# Reading the interface between a minibinder and ComEA

The surface covered by the binder is a patch of short helices and loops on the competence protein ComEA, from unclassified Gammaproteobacteria. Lysines and an arginine lend it a positive character, while alanine, glycine and methionine offer nonpolar footing between them. A 78-residue minibinder lays its first helix across this patch. All structures and binding outcomes described here are computational estimates, and none has been measured.

Target sequence, possibly one domain of the protein: MQVADNSMSGSDQTAMESAKVNVNKATVKELMKVKGMSAAKARAMVAYRKKHGDFKSLDDMKNVKGFKKMTDEQMKEMQDQLTVE

Starting binder sequence: SSNLTGRERRALKIILNALNLMRIDAEIDISFSKAYRRAARREGNEADRRIHQSMVRTFKRKLRTVLAQMRRVRRMLA

A model of the two together, with the target as the first chain:
Amino acid sequence: MQVADNSMSGSDQTAMESAKVNVNKATVKELMKVKGMSAAKARAMVAYRKKHGDFKSLDDMKNVKGFKKMTDEQMKEMQDQLTVE
Amino acid sequence: SSNLTGRERRALKIILNALNLMRIDAEIDISFSKAYRRAARREGNEADRRIHQSMVRTFKRKLRTVLAQMRRVRRMLA
């Protein structure tokens, strides 16, 4: 008889930690888990997609209120934690 | 300027980056507070309008402070 149930729980939690946050599906709370994503920026992201439709690529983030003033380095660091799909 | 060590220059750039993110947050907060104030005005909710007007003033004051700090740091790095 094989006992397989106990090892699955820990593995599932570890695998989930590496997943990127989807900008088109995430709530404000989920976006705030991203380093550099303040409550203000998360609200701006959600407001943008409600008004303009889904992000087609992460480059669209430059059109979010206030985000044009982010440096390329700050933007890249944030984008590395995000996905559109 | 020419008086800064490499370590000091790197530290000031880190501070400037943090200030830039705070600047962006303040600008976003001002924009949203203004939108909430407009909605309260349309609904005739004077109590909420006054709260949101107070928030606009608070975030504008924060923005002024952050911009002044950014100017100081930029001058030190020049």

On the target, a helix carries A40, K41, R43, A44 and A47, with S38 in the preceding loop. K65, G66, K69, M70 and Q74 complete the site. Each mutant is made from, and compared with, the parent sequence, meaning the best design so far. Mutations always refer to the binder.

## 1. I24N + I28E

This pair is predicted to weaken binding severely. In the parent sequence, binder I24 rests against target K41, G66, K69 and M70, and binder I28 against target A40, K41, A44 and K65. The mutant has no reliable docked arrangement. Polar groups are probably costly to bury here, although the two mutations cannot be judged separately.

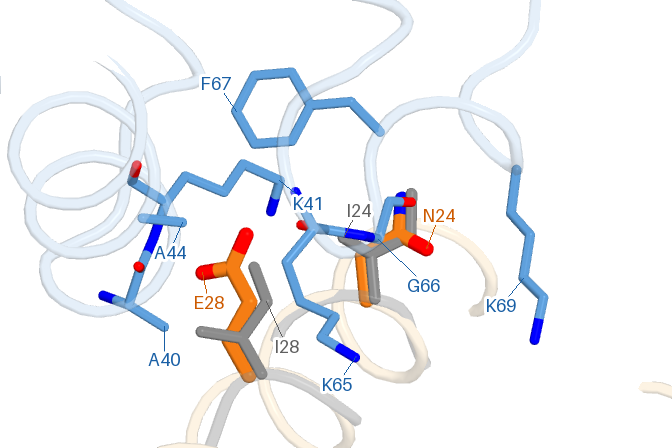
I24N + I28E laid onto the parent pose near target K41, A44 and K69, with old side chains gray, new ones orange and target residues blue. Here and below, any dashes link polar atoms that lie close in one sampled model; the text follows the consensus of the predictions, so the two can differ.

## 2. S31Q

Predicted affinity decreases sharply with S31Q. The binder's small serine lies against target K65, and with glutamine the complex can no longer be modelled with confidence. That modest original contact does not explain so large a loss.

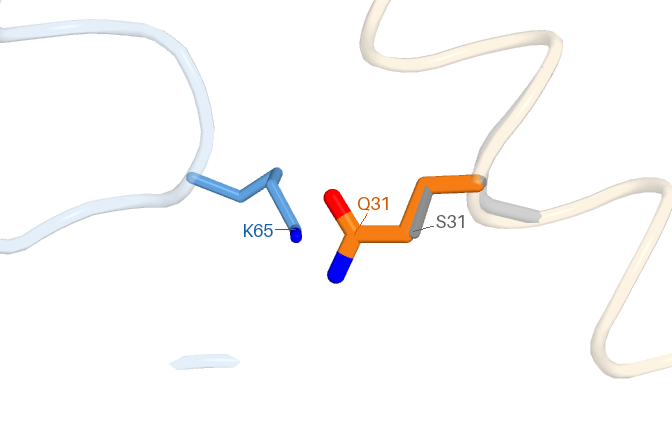
S31Q superimposed on the parent pose, beside target K65.

## 3. N17S

N17S is predicted to boost binding. Binder position 17 keeps its backbone hydrogen bond to target Q74, and serine adds a side-chain hydrogen bond to the same residue. The short hydroxyl seems better placed than the asparagine amide, enough to outweigh lost packing between binder R23 and target K69. The mutant becomes the parent sequence.

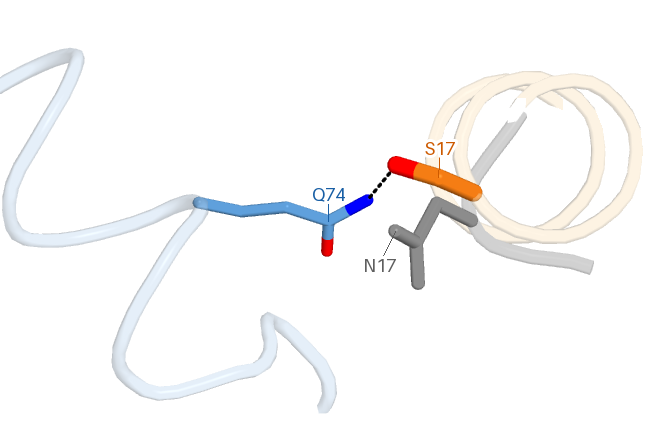
N17S and target Q74.

## 4. I14A + R23H

The double mutant outperforms the parent sequence in silico. Binder R23 held a positive charge close to target K69, whereas histidine, largely neutral, packs against that lysine. Relief of repulsion is a plausible cause. Neither isoleucine nor alanine at binder position 14 makes a lasting target contact, but an indirect contribution remains possible. Both mutations are carried forward.

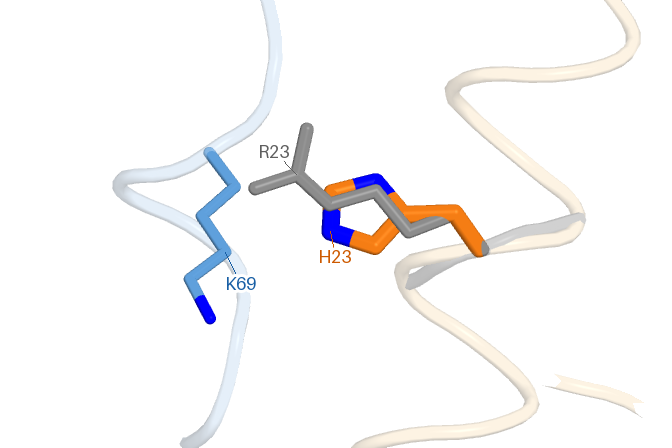
R23H next to target K69.

## 5. N20S + I28Y

Together these mutations are predicted to diminish binding greatly. Binder N20 hydrogen-bonds to target Q74 and to the backbone of target K69, a span that serine may be too short to cover. Tyrosine, meanwhile, brings a large ring to the space that binder I28 fills beside target A40 and A44. Either could account for the lack of a dependable pose.

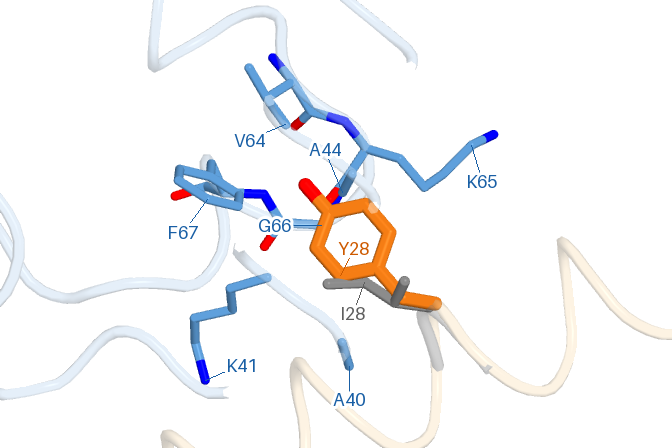
I28Y overlaid on the parent pose, among target A40, K41, A44 and K65.

## 6. I28V

I28V underperforms by a wide margin in silico, and its placement on the target is uncertain. Valine keeps the branching and nonpolar character of isoleucine but is one carbon shorter. The result suggests that the binder needs the full reach of I28 to fill the space among target A40, K41, A44 and K65.

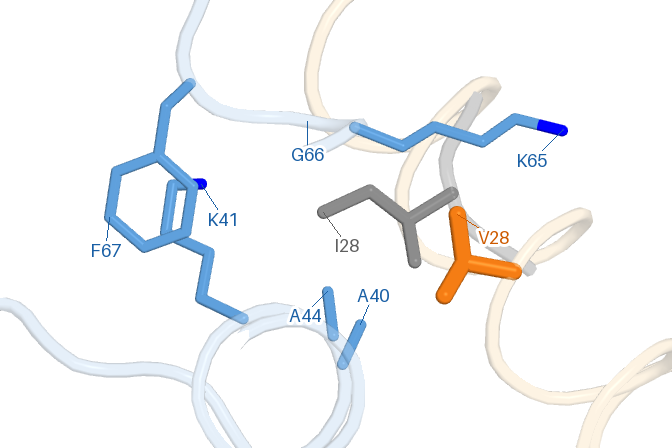
I28V with target A40, K41, A44 and K65.

## 7. L21M + E27D

Predicted affinity increases with this combination. Like the leucine before it, binder M21 touches target M70 and Q74 and forms a backbone hydrogen bond with target K41, but the longer, flexible side chain also packs against target G36 and K41. Binder D27 preserves the packing and salt bridge that glutamate made with target K69. The wider methionine contact is the likelier cause, though it is not tested alone. Both mutations join the parent sequence.

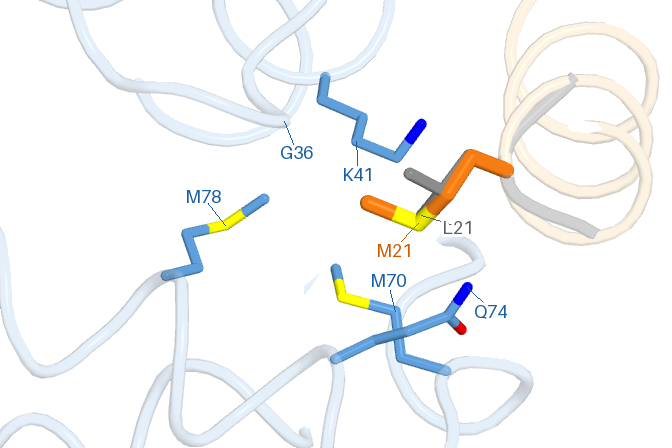
L21M among target G36, K41, M70, Q74 and M78.

## 8. I24E + F32Q

This mutant is predicted to weaken binding drastically, and no trustworthy complex emerges. It gives up the nonpolar packing of binder I24 near target G66 and M70, and of binder F32 on target R43, A44 and A47. Glutamate might seem suited to the nearby target K41 and K69, but any attraction apparently cannot repay the combined loss.

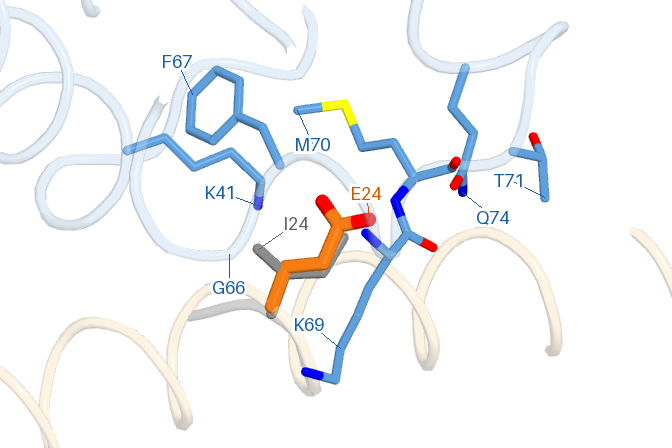
I24E placed on the parent pose, near target K41, G66, K69 and M70.

## 9. I28F

With I28F, predicted affinity falls steeply and the docking becomes unreliable. Phenylalanine is hydrophobic, like the binder isoleucine it replaces, but its rigid ring probably fits poorly between target A40, A44 and K65. Since valine also fares badly, shape appears to matter as well as hydrophobicity.

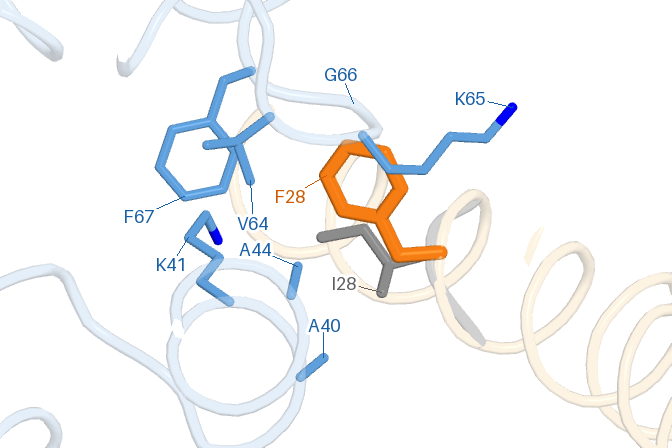
I28F set onto the parent pose, with target A40, K41, A44 and K65.

## 10. D29N + F32V

The pair underperforms heavily in silico. Binder D29 forms a salt bridge with target R43 in the parent sequence; asparagine reduces this to a hydrogen bond and touches target A40. Binder V32 still meets target R43 and A44 but falls short of A47.

Elsewhere, binder I28 gains contact with target G66 and binder S33 hydrogen-bonds to target R43, while binder S17 loses its bonds to target Q74 and binder N20 its bond to the K69 backbone. The helix may have shifted, so that changes at one end of the interface loosen the other.

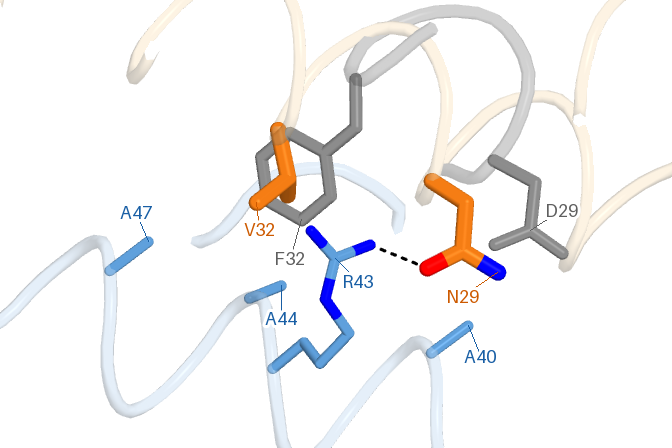
D29N + F32V facing target A40, R43, A44 and A47.

## 11. I24F

I24F is predicted to diminish binding profoundly, leaving no credible pose. Binder I24 nestles among target K41, G66, K69 and M70. Glycine lets a neighbouring side chain approach the backbone closely, and an aromatic ring may be too bulky for so close a fit.

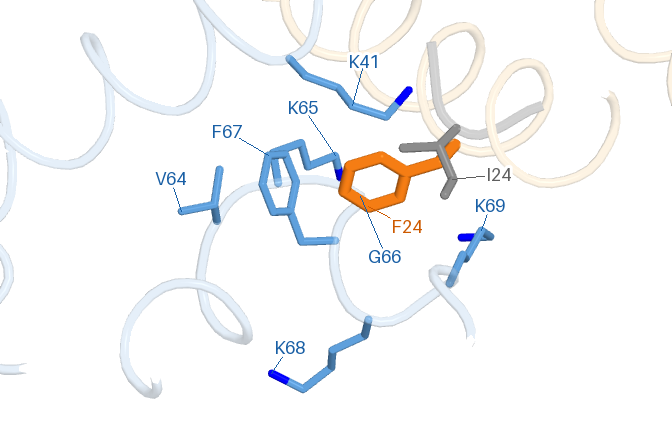
I24F mapped onto the parent pose, near target K41, G66, F67 and K69.

## 12. D25Y + I28W

A large decrease in predicted affinity follows these mutations, with no settled binding mode. Binder D25 hydrogen-bonds to target S38, packs against A40 and forms a salt bridge with K41. Tyrosine removes that charge, while tryptophan probably crowds the site of binder I28. Because position 28 is already known to be sensitive, the result says little about D25Y alone.

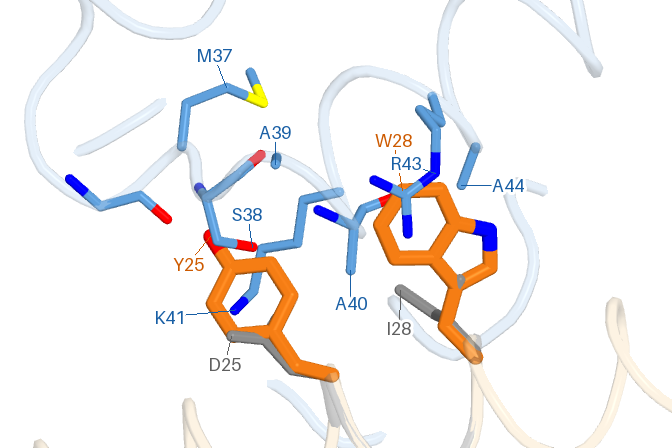
D25Y + I28W laid over the parent pose, by target S38, A40, K41 and A44.

## 13. H23T + I28V

This mutant underperforms the parent sequence in silico. Binder T23 only grazes target K69, where histidine packed against it. Binder V28 retains target A40, A44 and K65 but loses K41, consistent with its shorter reach. The contacts do not reveal why valine yields a pose and a milder penalty here than in mutant 6, which had a different parent sequence.

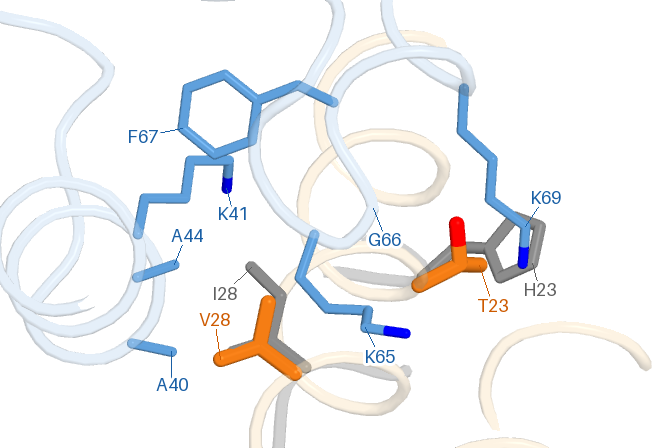
H23T + I28V with target A40, K41, A44, K65 and K69.

## 14. D29E + S31L

Predicted affinity is essentially unchanged. Binder E29 keeps the salt bridge to target R43 and adds packing on A40, binder L31 lies against target K65 as serine did, and binder I28 picks up target F67. These extra contacts bring no net gain, so the parent sequence stands. The tolerance of leucine suggests that size alone does not explain the S31Q result.

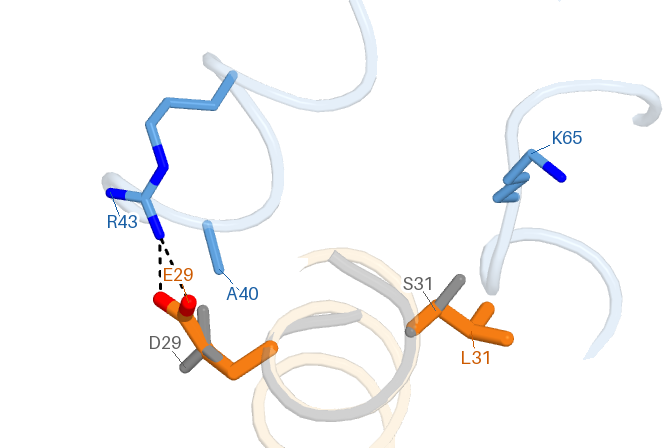
D29E + S31L alongside target A40, R43 and K65.

## 15. M21D + Y36D

These mutations are predicted to weaken binding. Binder D21 makes a salt bridge with target K41 and a hydrogen bond to Q74, but gives up the methionine's packing, including that on target G36 and M70. Binder S17 and N20 also lose their hydrogen bonds to target Q74. Binder D36 just brushes target R43, where tyrosine had no lasting contact. The new charge pair seems a poor trade for the packing and bonds lost.

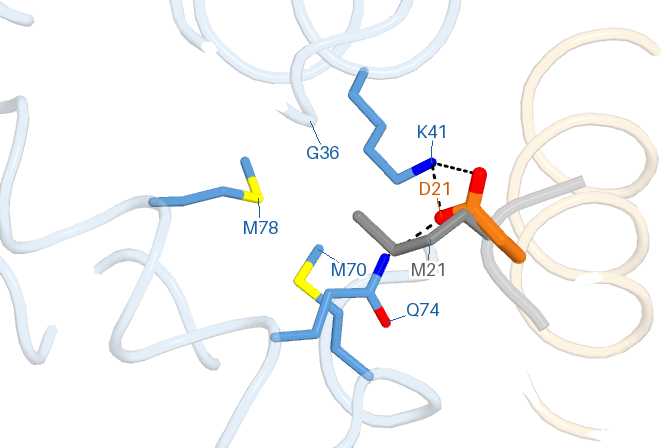
M21D surrounded by target G36, K41, M70, Q74 and M78.

## 16. I28E

On its own, I28E is predicted to diminish binding severely, and no convincing complex forms. Although target K41 and K65 flank binder I28, the site also includes the methyl groups of target A40 and A44. A carboxylate would probably shed water here without adequate compensation. This mutation alone could account for the outcome of mutant 1.

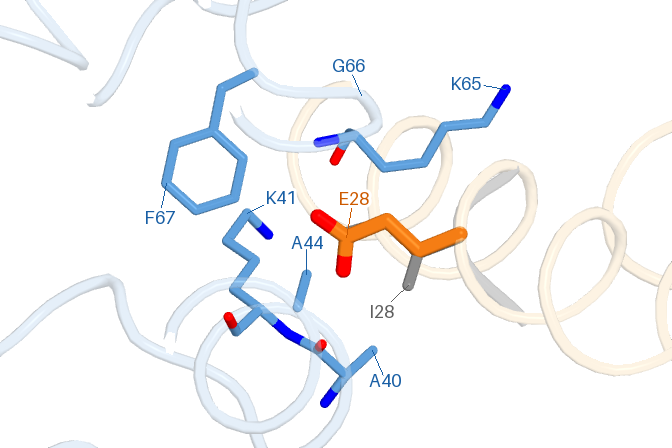
I28E superimposed on the parent pose, amid target A40, K41, A44 and K65.

## 17. N20S + I28S

The double serine mutant underperforms badly in silico and cannot be placed with confidence. Shortening binder N20 endangers its hydrogen bonds to target K69 and Q74, and serine at binder position 28 probably leaves a gap over target A40 and A44. Both mutants containing N20S also alter I28, so its own cost remains unknown.

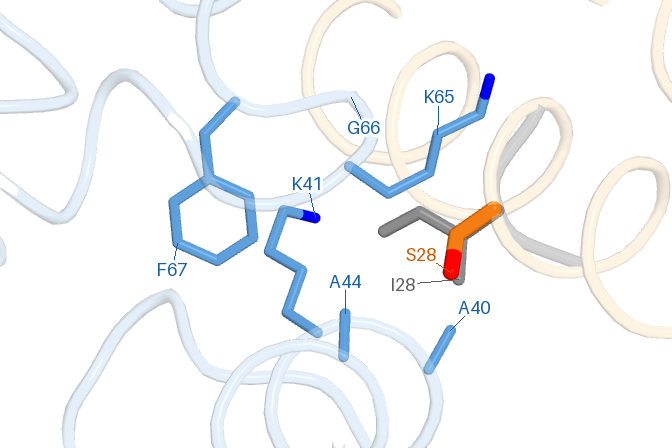
I28S overlaid on the parent pose, near target A40, K41, A44 and K65.

## 18. D27E + S31T

This mutant performs on a par with the parent sequence in silico and is not adopted. Either acid at binder position 27 packs against target K69 and forms a salt bridge, and binder T31 keeps the contact with target K65. The harmless return to glutamate supports the inference that methionine drove the gain in mutant 7.

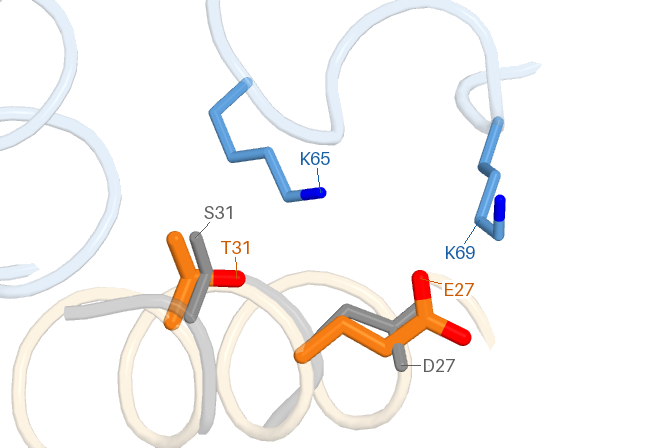
D27E + S31T beside target K65 and K69.

## 19. H23Q + D27W

Predicted affinity holds roughly steady. Binder W27 forfeits the salt bridge to target K69 but spreads across target K65, G66 and K69. Binder Q23 makes only glancing contact with that same K69, and binder F32 loses its packing on target R43. Broader nonpolar contact may offset these losses. The parent sequence is retained.

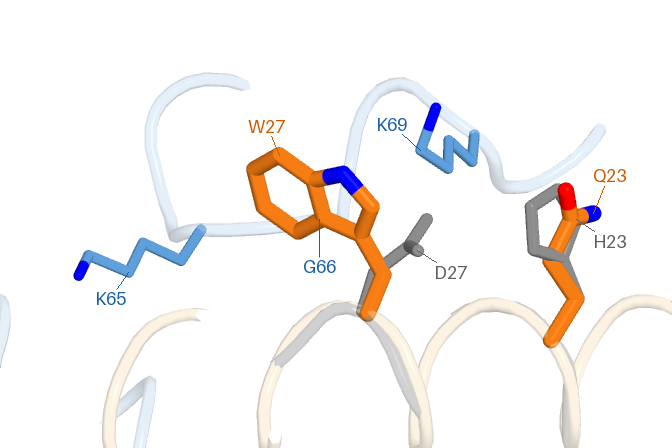
H23Q + D27W with target K65, G66 and K69.

## The resulting design

The best design is mutant 7, which carries I14A + N17S + L21M + R23H + E27D. Its interface is modelled with confidence, and its predicted affinity is far higher than that of the starting binder.

Final binder sequence: SSNLTGRERRALKAILSALNMMHIDADIDISFSKAYRRAARREGNEADRRIHQSMVRTFKRKLRTVLAQMRRVRRMLA

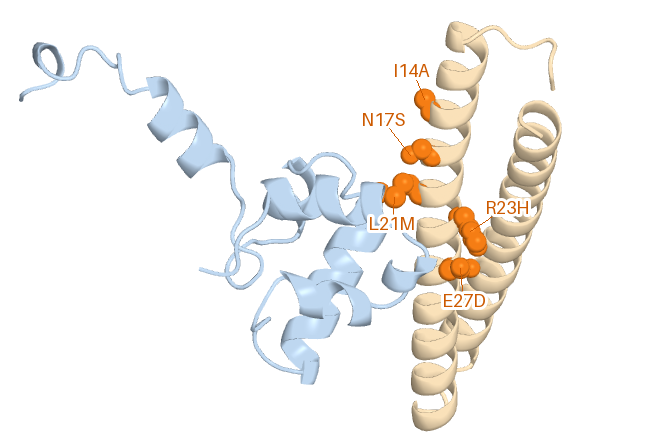
The whole final complex, with the target pale blue, the binder pale orange and side chains that differ from the start as orange spheres.

## What this surface wants from a binder

The predictions favor a closely fitted aliphatic core, with isoleucine at binder positions 24 and 28 against target A40, K41, A44 and the stretch from K65 to M70. Every mutant that alters either residue loses predicted affinity. Binder M21 extends this packing toward target G36, and F32 covers target A44 and A47, although both are supported only by paired mutations.

Around the core, the models favor serine at binder position 17 for hydrogen bonding to target Q74. They retain N20 beside it, D25 against target S38 and K41, and an acid at position 29 facing target R43. Positions 23 and 27, both next to target K69, are more permissive: the best design has histidine and aspartate there, but glutamine paired with tryptophan does about as well. Binder position 31 accepts serine, threonine or leucine in the combinations tried.

The predictions argue against aromatic or polar replacements for the core isoleucines, a shorter side chain at position 28, glutamine at 31 and probably a positive charge at 23. On this basic surface, they favor acids at the rim, but not at the expense of nonpolar packing in the centre.